Substitutions in a minibinder against a CREG-like beta-barrel protein

The target was a CREG-like beta-barrel domain-containing protein from Betaproteobacteria, possibly a single domain of it.

Target sequence: MTPAHAQLLRDLLHTQQVAALGTLHQGQPYVSMVPFARRPGGTDFIIHVSQLAAHTKDMQTHPSVSLLVMALSTPEVMAQETARITVQGEALQLARDTSEYAAARAAYLARFPQSEPMFGFADFWLFAIVPEAIRFVGGFAQATTISPETFARLLVES

Starting binder sequence: KEELIELLKEFMEVLNAGKITEETQELFDEFDEIFYEVMFQNSGNEEEKFKRMLELFEKVKKLQ

Predicted starting complex, target first:
């Protein structure tokens, strides 16, 4: 992966605030939209979700998930040229009385300060999505499979 | 924005007071998706989206 290609990956994750989240719902694929933040110094994607949402119950039952983060299409950019990343990983519900929860909350609120009142709800949870396999398309003919170890290194080399 | 968060709170309270069915689950998931669109994406049609959110809430209240 070239330095320019790695920078496109970092720019994508910096600029895009919403992901498509894939979960297993009663044994079938289910896709929803979630805002996400990134764990500082790590590879995890942080989401804040209602207990009543189907995707939350899905993750509690079957933690295998996927995320798609995609740049917005414009009239000047073909859909297949649009930068995007697909992450396969596991959803980990964070316990509220831990330093991991406090750090994730801080990261999420740094990105979405308008979410602060929802942290007062008893039935909203933070999940960390831990990457296991990553596929990045940086544009025309620039598809790459990335290991979690390579992904971690690319995110540090900003 | 504060109205959206209060509406979400009220919706969740109504669902928690009763039994969640396939129908009420679908209504909440549609509501939740629109909530994220209005709160975290500037995608337009916010008045129309808010009216839909109110409509979904009224449907849930009738089912409980």
């Amino acid at each position: 992966m070239t330095p320019a290609h790695a920078q496109l990956l970092r720019d994508l994750l910096h600029t895009q605030q919403v992901a498509a989240l894939g979960t297993l719902h009663q044994g079938q694929p289910y896709v929803s939209m979630v805002p996400f933040a990134r764990r500082p110094g790590g590879t995890d994607f942080i989401i804040h979700v209602s207990q009543l949402a189907a995707h939350t119950k899905d993750m509690q039952t079957h933690p295998s998930v996927s995320l798609l983060v995609m740049a917005l299409s414009t009239p000047e950019v073909m859909a297949q040229e649009t930068a995007r990343i697909t992450v396969q990983g596991e959803a980990l519900q964070l316990a509220r009385d831990t330093s991991e929860y406090a750090a994730a909350r801080a990261a999420y609120l740094a990105r979405f300060p308008q979410s602060e009142p929802m942290f007062g709800f008893a039935d909203f949870w933070l999940f960390a999505i831990v990457p296991e396999a990553i596929r990045f398309v940086g544009g025309f003919a620039q598809a790459t499979t990335i290991s979690p170890e390579t992904f971690a290194r690319l995110l540090v080399e900003s | 924005k504060e109205e959206l968060i209060e509406l979400l709170k009220e919706f969740m309270e109504v669902l928690n007071a009763g039994k969640i069915t396939e129908e009420t689950q679908e209504l909440f998931d549609e509501f939740d998706e629109i909530f994220y669109e209005v709160m975290f994406q500037n995608s337009g049609n916010e008045e129309e989206k808010f009216k839909r959110m109110l409509e979904l809430f009224e449907k849930v209240k009738k089912l409980q």

All structures and effects on binding described here came from computational prediction, not from laboratory measurement.

Trial 1. With binder leucine 8 changed to phenylalanine, the complex was predicted to form less readily than with the starting design, the first incumbent. In the first helix, Leu8 had packed against target Phe121 and Phe124. The ring kept Phe124 but exchanged Phe121 for Ser50, and nearby binder contacts shifted, suggesting that it was too bulky.

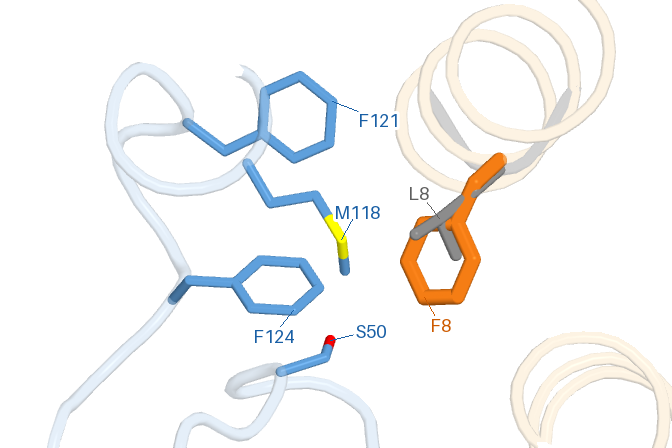
Leucine 8 to phenylalanine near target Ser50, Phe121 and Phe124, with the old side chain gray, the new one orange and target residues blue. Dashes in these pictures mark polar contacts in a single prediction; some don't hold up in repeat predictions, and the text doesn't count them.

Trial 2. The variant with leucine 15 changed to arginine had much lower predicted affinity than the incumbent. Arginine still lay against target Leu52 and added a hydrogen bond to the target Gln51 backbone, but binder Met12 and Gln25 each lost a contact. A charged group was probably a poor replacement in this leucine pairing.

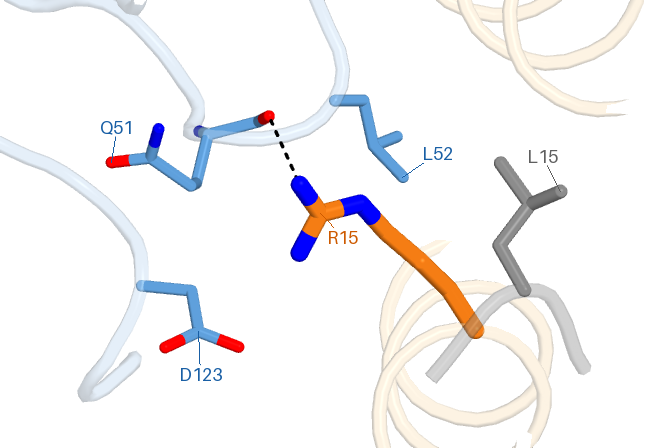
Leucine 15 to arginine, with target Gln51, Leu52 and Asp123.

Trial 3. Carrying phenylalanine 28 to leucine, the binder was modelled as associating far less readily. In the second helix, Phe28 had covered target Ser50, Leu52 and Ala53. The variant could not be placed reliably on the target, suggesting that hydrophobicity alone could not replace the broad ring.

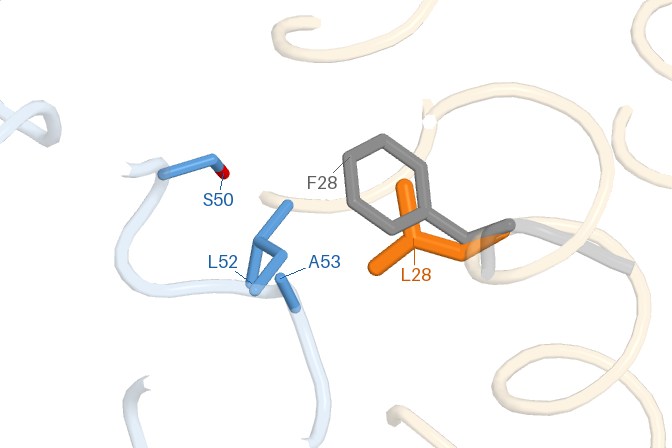
Phenylalanine 28 to leucine, with target Ser50, Leu52 and Ala53.

Trial 4. For phenylalanine 28 to methionine, tyrosine 36 to arginine, methionine 39 to serine and phenylalanine 40 to leucine together, the prediction was a large loss in affinity. Met28 retained only target Leu52, and Arg36 lacked the tyrosine's hydrogen bond to the target His48 backbone. Ser39 only grazed target Gln114, while Leu40 lost target Pro35 and Phe112. New contacts elsewhere did not compensate, and no single substitution could be blamed.

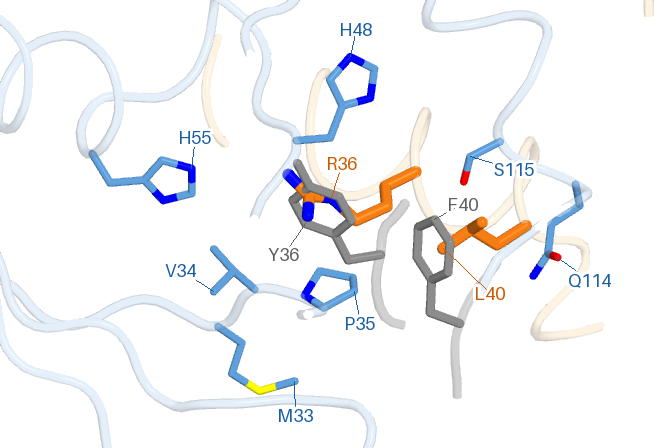
Tyrosine 36 to arginine and phenylalanine 40 to leucine, with target residues including Pro35, His48 and Gln114.

Trial 5. Once phenylalanine 35 to isoleucine was in the sequence, computed affinity was much lower. The ring had rested on target Met118, a favorable pairing of aromatic and sulfur-containing side chains. No dependable binding arrangement emerged with isoleucine, whose short, branched shape may have been unable to fill that space.

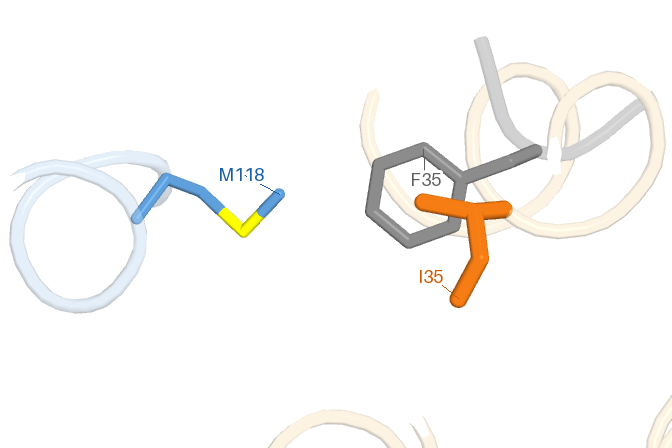
Phenylalanine 35 to isoleucine, with target Met118.

Trial 6. When aspartate 29 to tyrosine was introduced, predicted binding was weakened. Asp29 had hydrogen-bonded to the backbone of target Ala54. Tyrosine packed against target Ala53 and Ala54 without that bond, and binder Gln25 lost its own bond to the target Leu52 backbone. Added surface apparently did not replace these polar links.

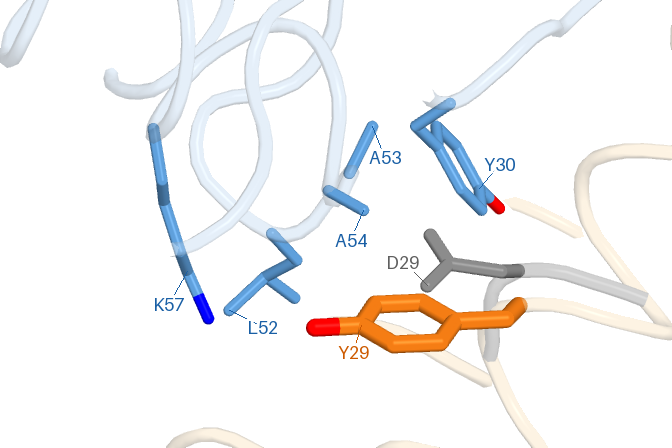
Aspartate 29 to tyrosine, with target Leu52, Ala53 and Ala54.

Trial 7. With phenylalanine 28 changed to asparagine, the complex was expected to form far less readily. As with leucine, the binder's position on the target was uncertain. A small polar amide presumably offered little to the patch around target Leu52 and Ala53 that the ring had covered.

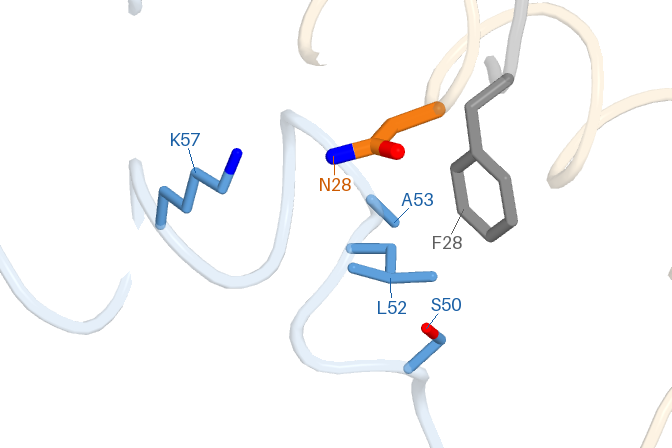
Phenylalanine 28 to asparagine, with target Ser50, Leu52 and Ala53.

Trial 8. The variant with glutamate 26 changed to arginine had increased predicted affinity and became the incumbent. Neither side chain at this second-helix position touched the target consistently, so contacts did not explain the gain. Reversing a charge on this acidic helix may have acted indirectly.

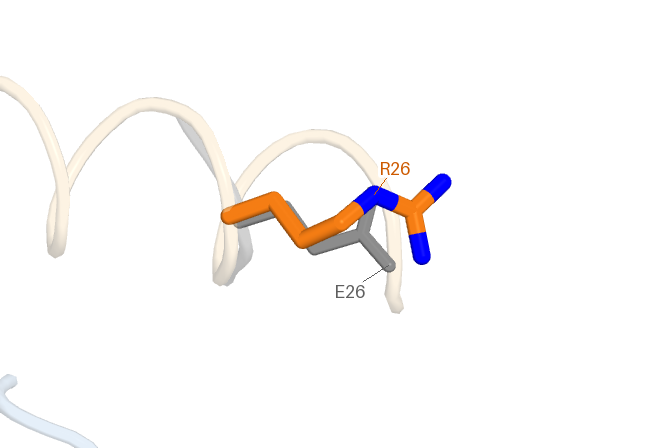
Glutamate 26 to arginine, with no target residue close enough to be drawn.

Trial 9. Carrying methionine 39 to asparagine, the binder was modelled as associating far less readily than the incumbent. The hydrogen bond from its backbone to target Gln114 survived, but packing against that residue disappeared. The long, nonpolar methionine side chain therefore seemed to matter in its own right.

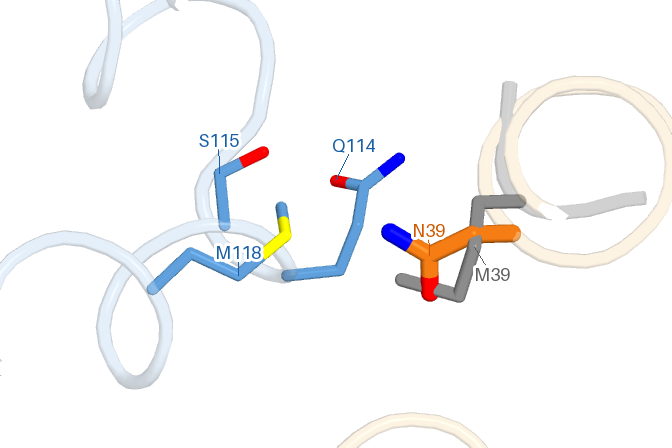
Methionine 39 to asparagine, with target Gln114, Ser115 and Met118.

Trial 10. For phenylalanine 28 to methionine, now alone, the prediction was a large loss in affinity. Methionine reached target Leu52 but left Ser50 and Ala53, and binder Met12 also lost target Ser50. A flexible chain apparently could not cover the same area as a flat ring.

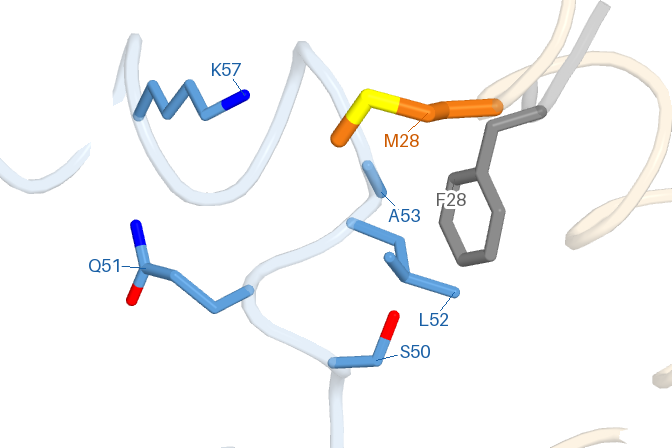
Phenylalanine 28 to methionine, with target Ser50, Leu52 and Ala53.

Trial 11. Once asparagine 16 to phenylalanine was in the sequence, computed affinity was much lower. The ring touched the same target residues, Leu52 and Asp123, but could not reproduce the amide's hydrogen bond to Asp123. Depriving that carboxylate of a partner was probably costly, and binder Met12, Gln25 and Phe28 also lost packing.

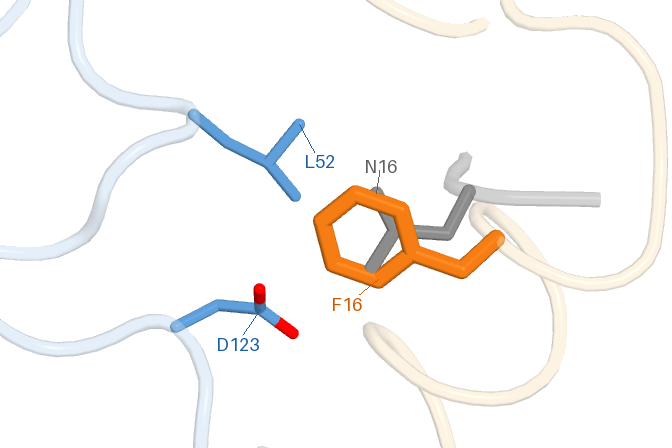
Asparagine 16 to phenylalanine, with target Leu52 and Asp123.

Trial 12. When aspartate 29 to valine was introduced, predicted binding was greatly weakened. Valine made only glancing contact with target Tyr30 and Ala54. Like tyrosine, it gave up the hydrogen bond to the Ala54 backbone, but it supplied less packing in return, which may explain its larger penalty.

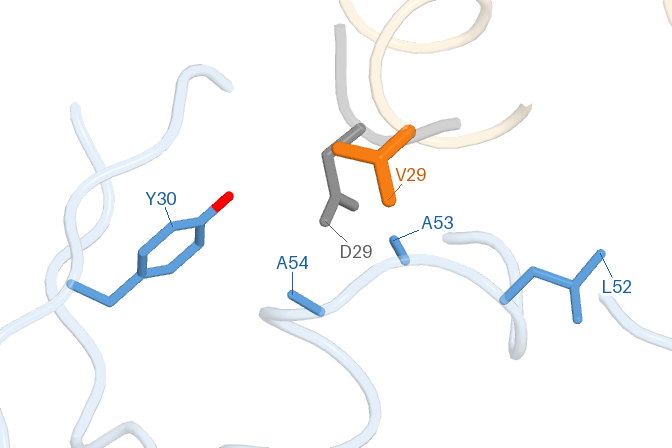
Aspartate 29 to valine, with target Tyr30 and Ala54.

Trial 13. With isoleucine 5 changed to lysine, lysine 9 to phenylalanine, glutamine 25 to tryptophan and glutamine 41 to glutamate, the complex was predicted to form far less readily. Binder Ile5 and Lys9 had packed on target Phe121, and Gln41 on target Val18. Binder Gln25 had hydrogen-bonded to target Lys57 and the Leu52 backbone. The variant had no reliable placement, and the four effects could not be separated.

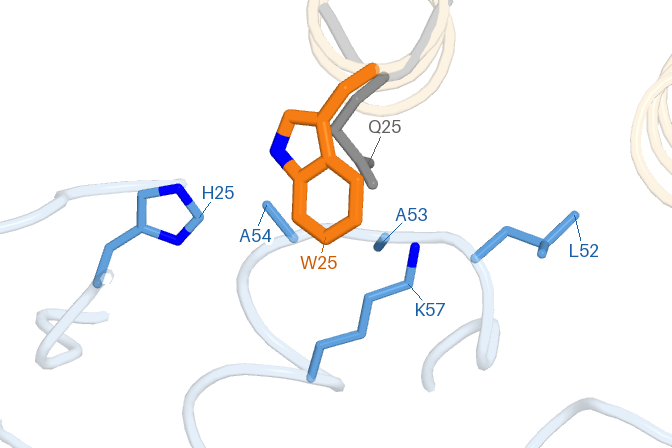
Glutamine 25 to tryptophan, laid onto the earlier design's pose, with target Leu52, Ala54 and Lys57.

Trial 14. The variant with aspartate 32 changed to leucine had increased predicted affinity and replaced the incumbent, retaining Arg26. Aspartate had brushed target Ala53 and His55. Leucine also reached target Ser50 and Phe124, although all its contacts were light, and binder Phe40 gained target Ser115. The benefit may have come from removing a charge from a partly nonpolar site.

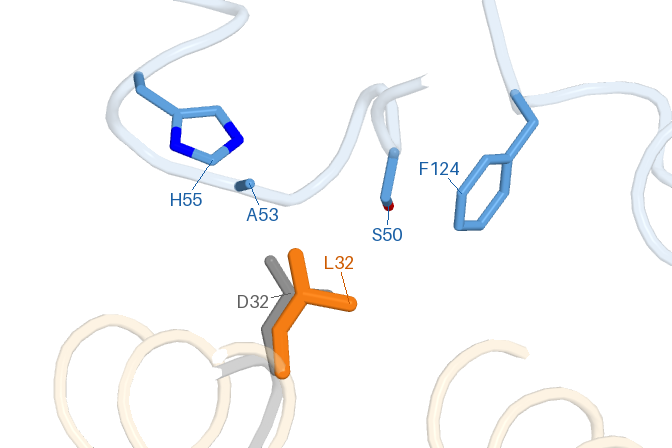
Aspartate 32 to leucine, with target Ser50, Ala53, His55 and Phe124.

Trial 15. Carrying phenylalanine 35 to leucine, the binder was modelled as associating less readily. Leucine scarcely reached target Met118, although binder Met39 now packed there, and binder Met12 lost target Phe121 and Asp123. Together with the isoleucine result, this suggested a preference for the larger aromatic side chain.

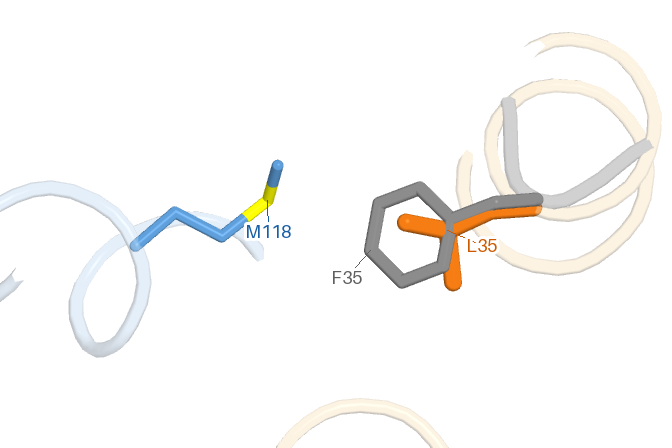
Phenylalanine 35 to leucine, with target Met118.

Trial 16. For phenylalanine 28 to tyrosine, aspartate 29 to asparagine, phenylalanine 35 to leucine and methionine 39 to glutamate together, the prediction was a large loss in affinity. Tyr28 and Asn29 kept the ring packing and the Ala54 backbone bond, adding hydrogen bonds to target Ser50 and Tyr30, respectively. However, Leu35 lost target Met118, Glu39 hardly met target Gln114, and binder Gln25 and Tyr36 each lost a hydrogen bond. These losses plausibly outweighed the new bonds, though individual effects remained unresolved.

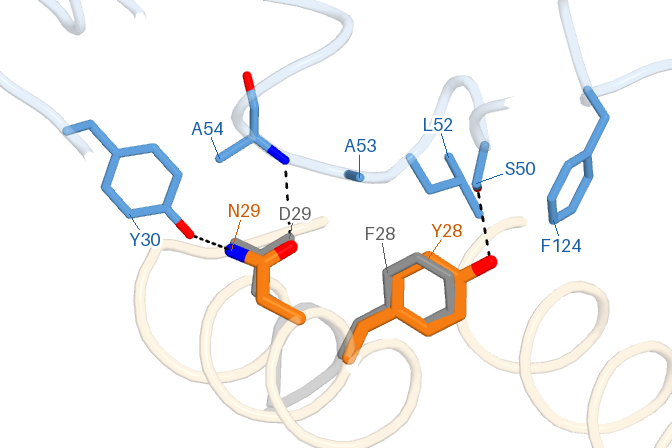
Phenylalanine 28 to tyrosine and aspartate 29 to asparagine, with target Tyr30, Ser50, Leu52 and Ala54.

Trial 17. Once methionine 12 to glutamine, glutamate 33 to aspartate, glutamate 37 to glutamine and glutamine 41 to alanine were in the sequence, computed affinity was higher, and all four entered the incumbent. Gln12 hydrogen-bonded to target Ser50, where methionine had only packed, and kept target Leu52, Asp123 and Phe124 while losing Phe121. Binder positions 33 and 37 drew back from target Met33, and position 41 from target Val18. The new bond offered a plausible explanation, but Gln12 was never tested alone.

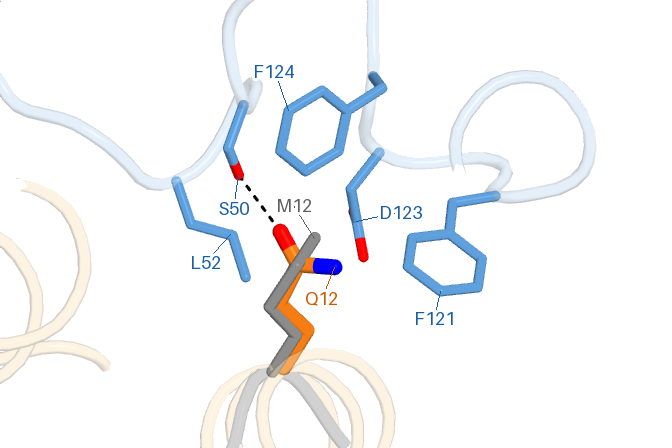
Methionine 12 to glutamine, with target Ser50, Leu52, Asp123 and Phe124.

Trial 18. When leucine 32 to tyrosine was introduced, predicted binding was greatly weakened. Tyrosine packed more firmly on target Ser50, Ala53 and Phe124 and hydrogen-bonded to the Ser50 backbone. Binder Gln12, however, lost target Asp123 and Phe124, and binder Phe40 lost target Ser115. The larger ring may have gained its contacts by displacing others.

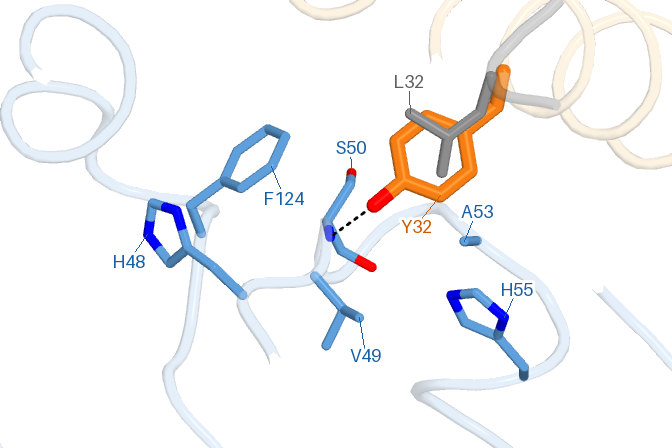
Leucine 32 to tyrosine, with target Ser50, Ala53, His55 and Phe124.

Trial 19. With tyrosine 36 changed to tryptophan, the complex was expected to form less readily. Tryptophan kept target Pro35 and reached Met33, Met118 and Phe124, but lost target Val34 and the hydrogen bond to the His48 backbone. A well-placed hydroxyl appeared to be worth more than broader packing.

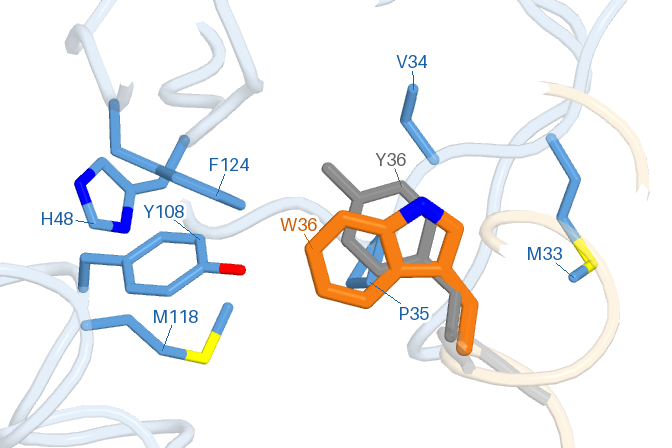
Tyrosine 36 to tryptophan, with target Val34, Pro35, His48 and Met118.

The best design overall came from trial 17 and carried Gln12, Arg26, Leu32, Asp33, Gln37 and Ala41. Its interface was modelled with confidence, and it was predicted to bind far better than the starting design.

Final binder sequence: KEELIELLKEFQEVLNAGKITEETQRLFDEFLDIFYQVMFANSGNEEEKFKRMLELFEKVKKLQ

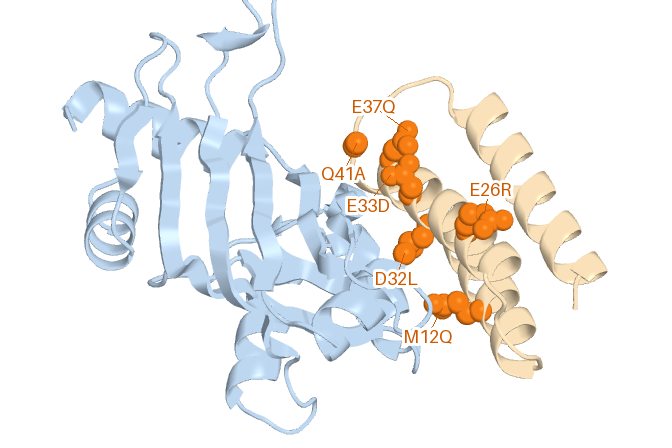
The final complex, with the target pale blue, the binder pale orange and side chains that differ from the start shown as orange spheres.

For this target, the predictions favored nonpolar side chains of closely matched shape. Binder Phe28 covered target Ser50, Leu52 and Ala53, Phe35 rested on target Met118, and Met39 packed on target Gln114. Leucine was preferred at binder positions 8, 15 and 32, near target Phe124, Leu52 and Ala53, respectively. Binder Ile5 and Lys9 on target Phe121, and Phe40 on target Pro35 and Phe112, also contributed contacts but were never varied alone.

The predictions also favored keeping hydrogen bonds from binder Asn16 to target Asp123, Asp29 to the target Ala54 backbone, and Tyr36 to the target His48 backbone. Binder Gln12 and Gln25 supplied further bonds, though neither was tested in isolation, and Arg26 helped without steady contact. The models disfavored nonaromatic replacements at binder positions 28 and 35, rings at 8 and 32, arginine at 15, short polar side chains at 39, and trading an established hydrogen bond for extra bulk.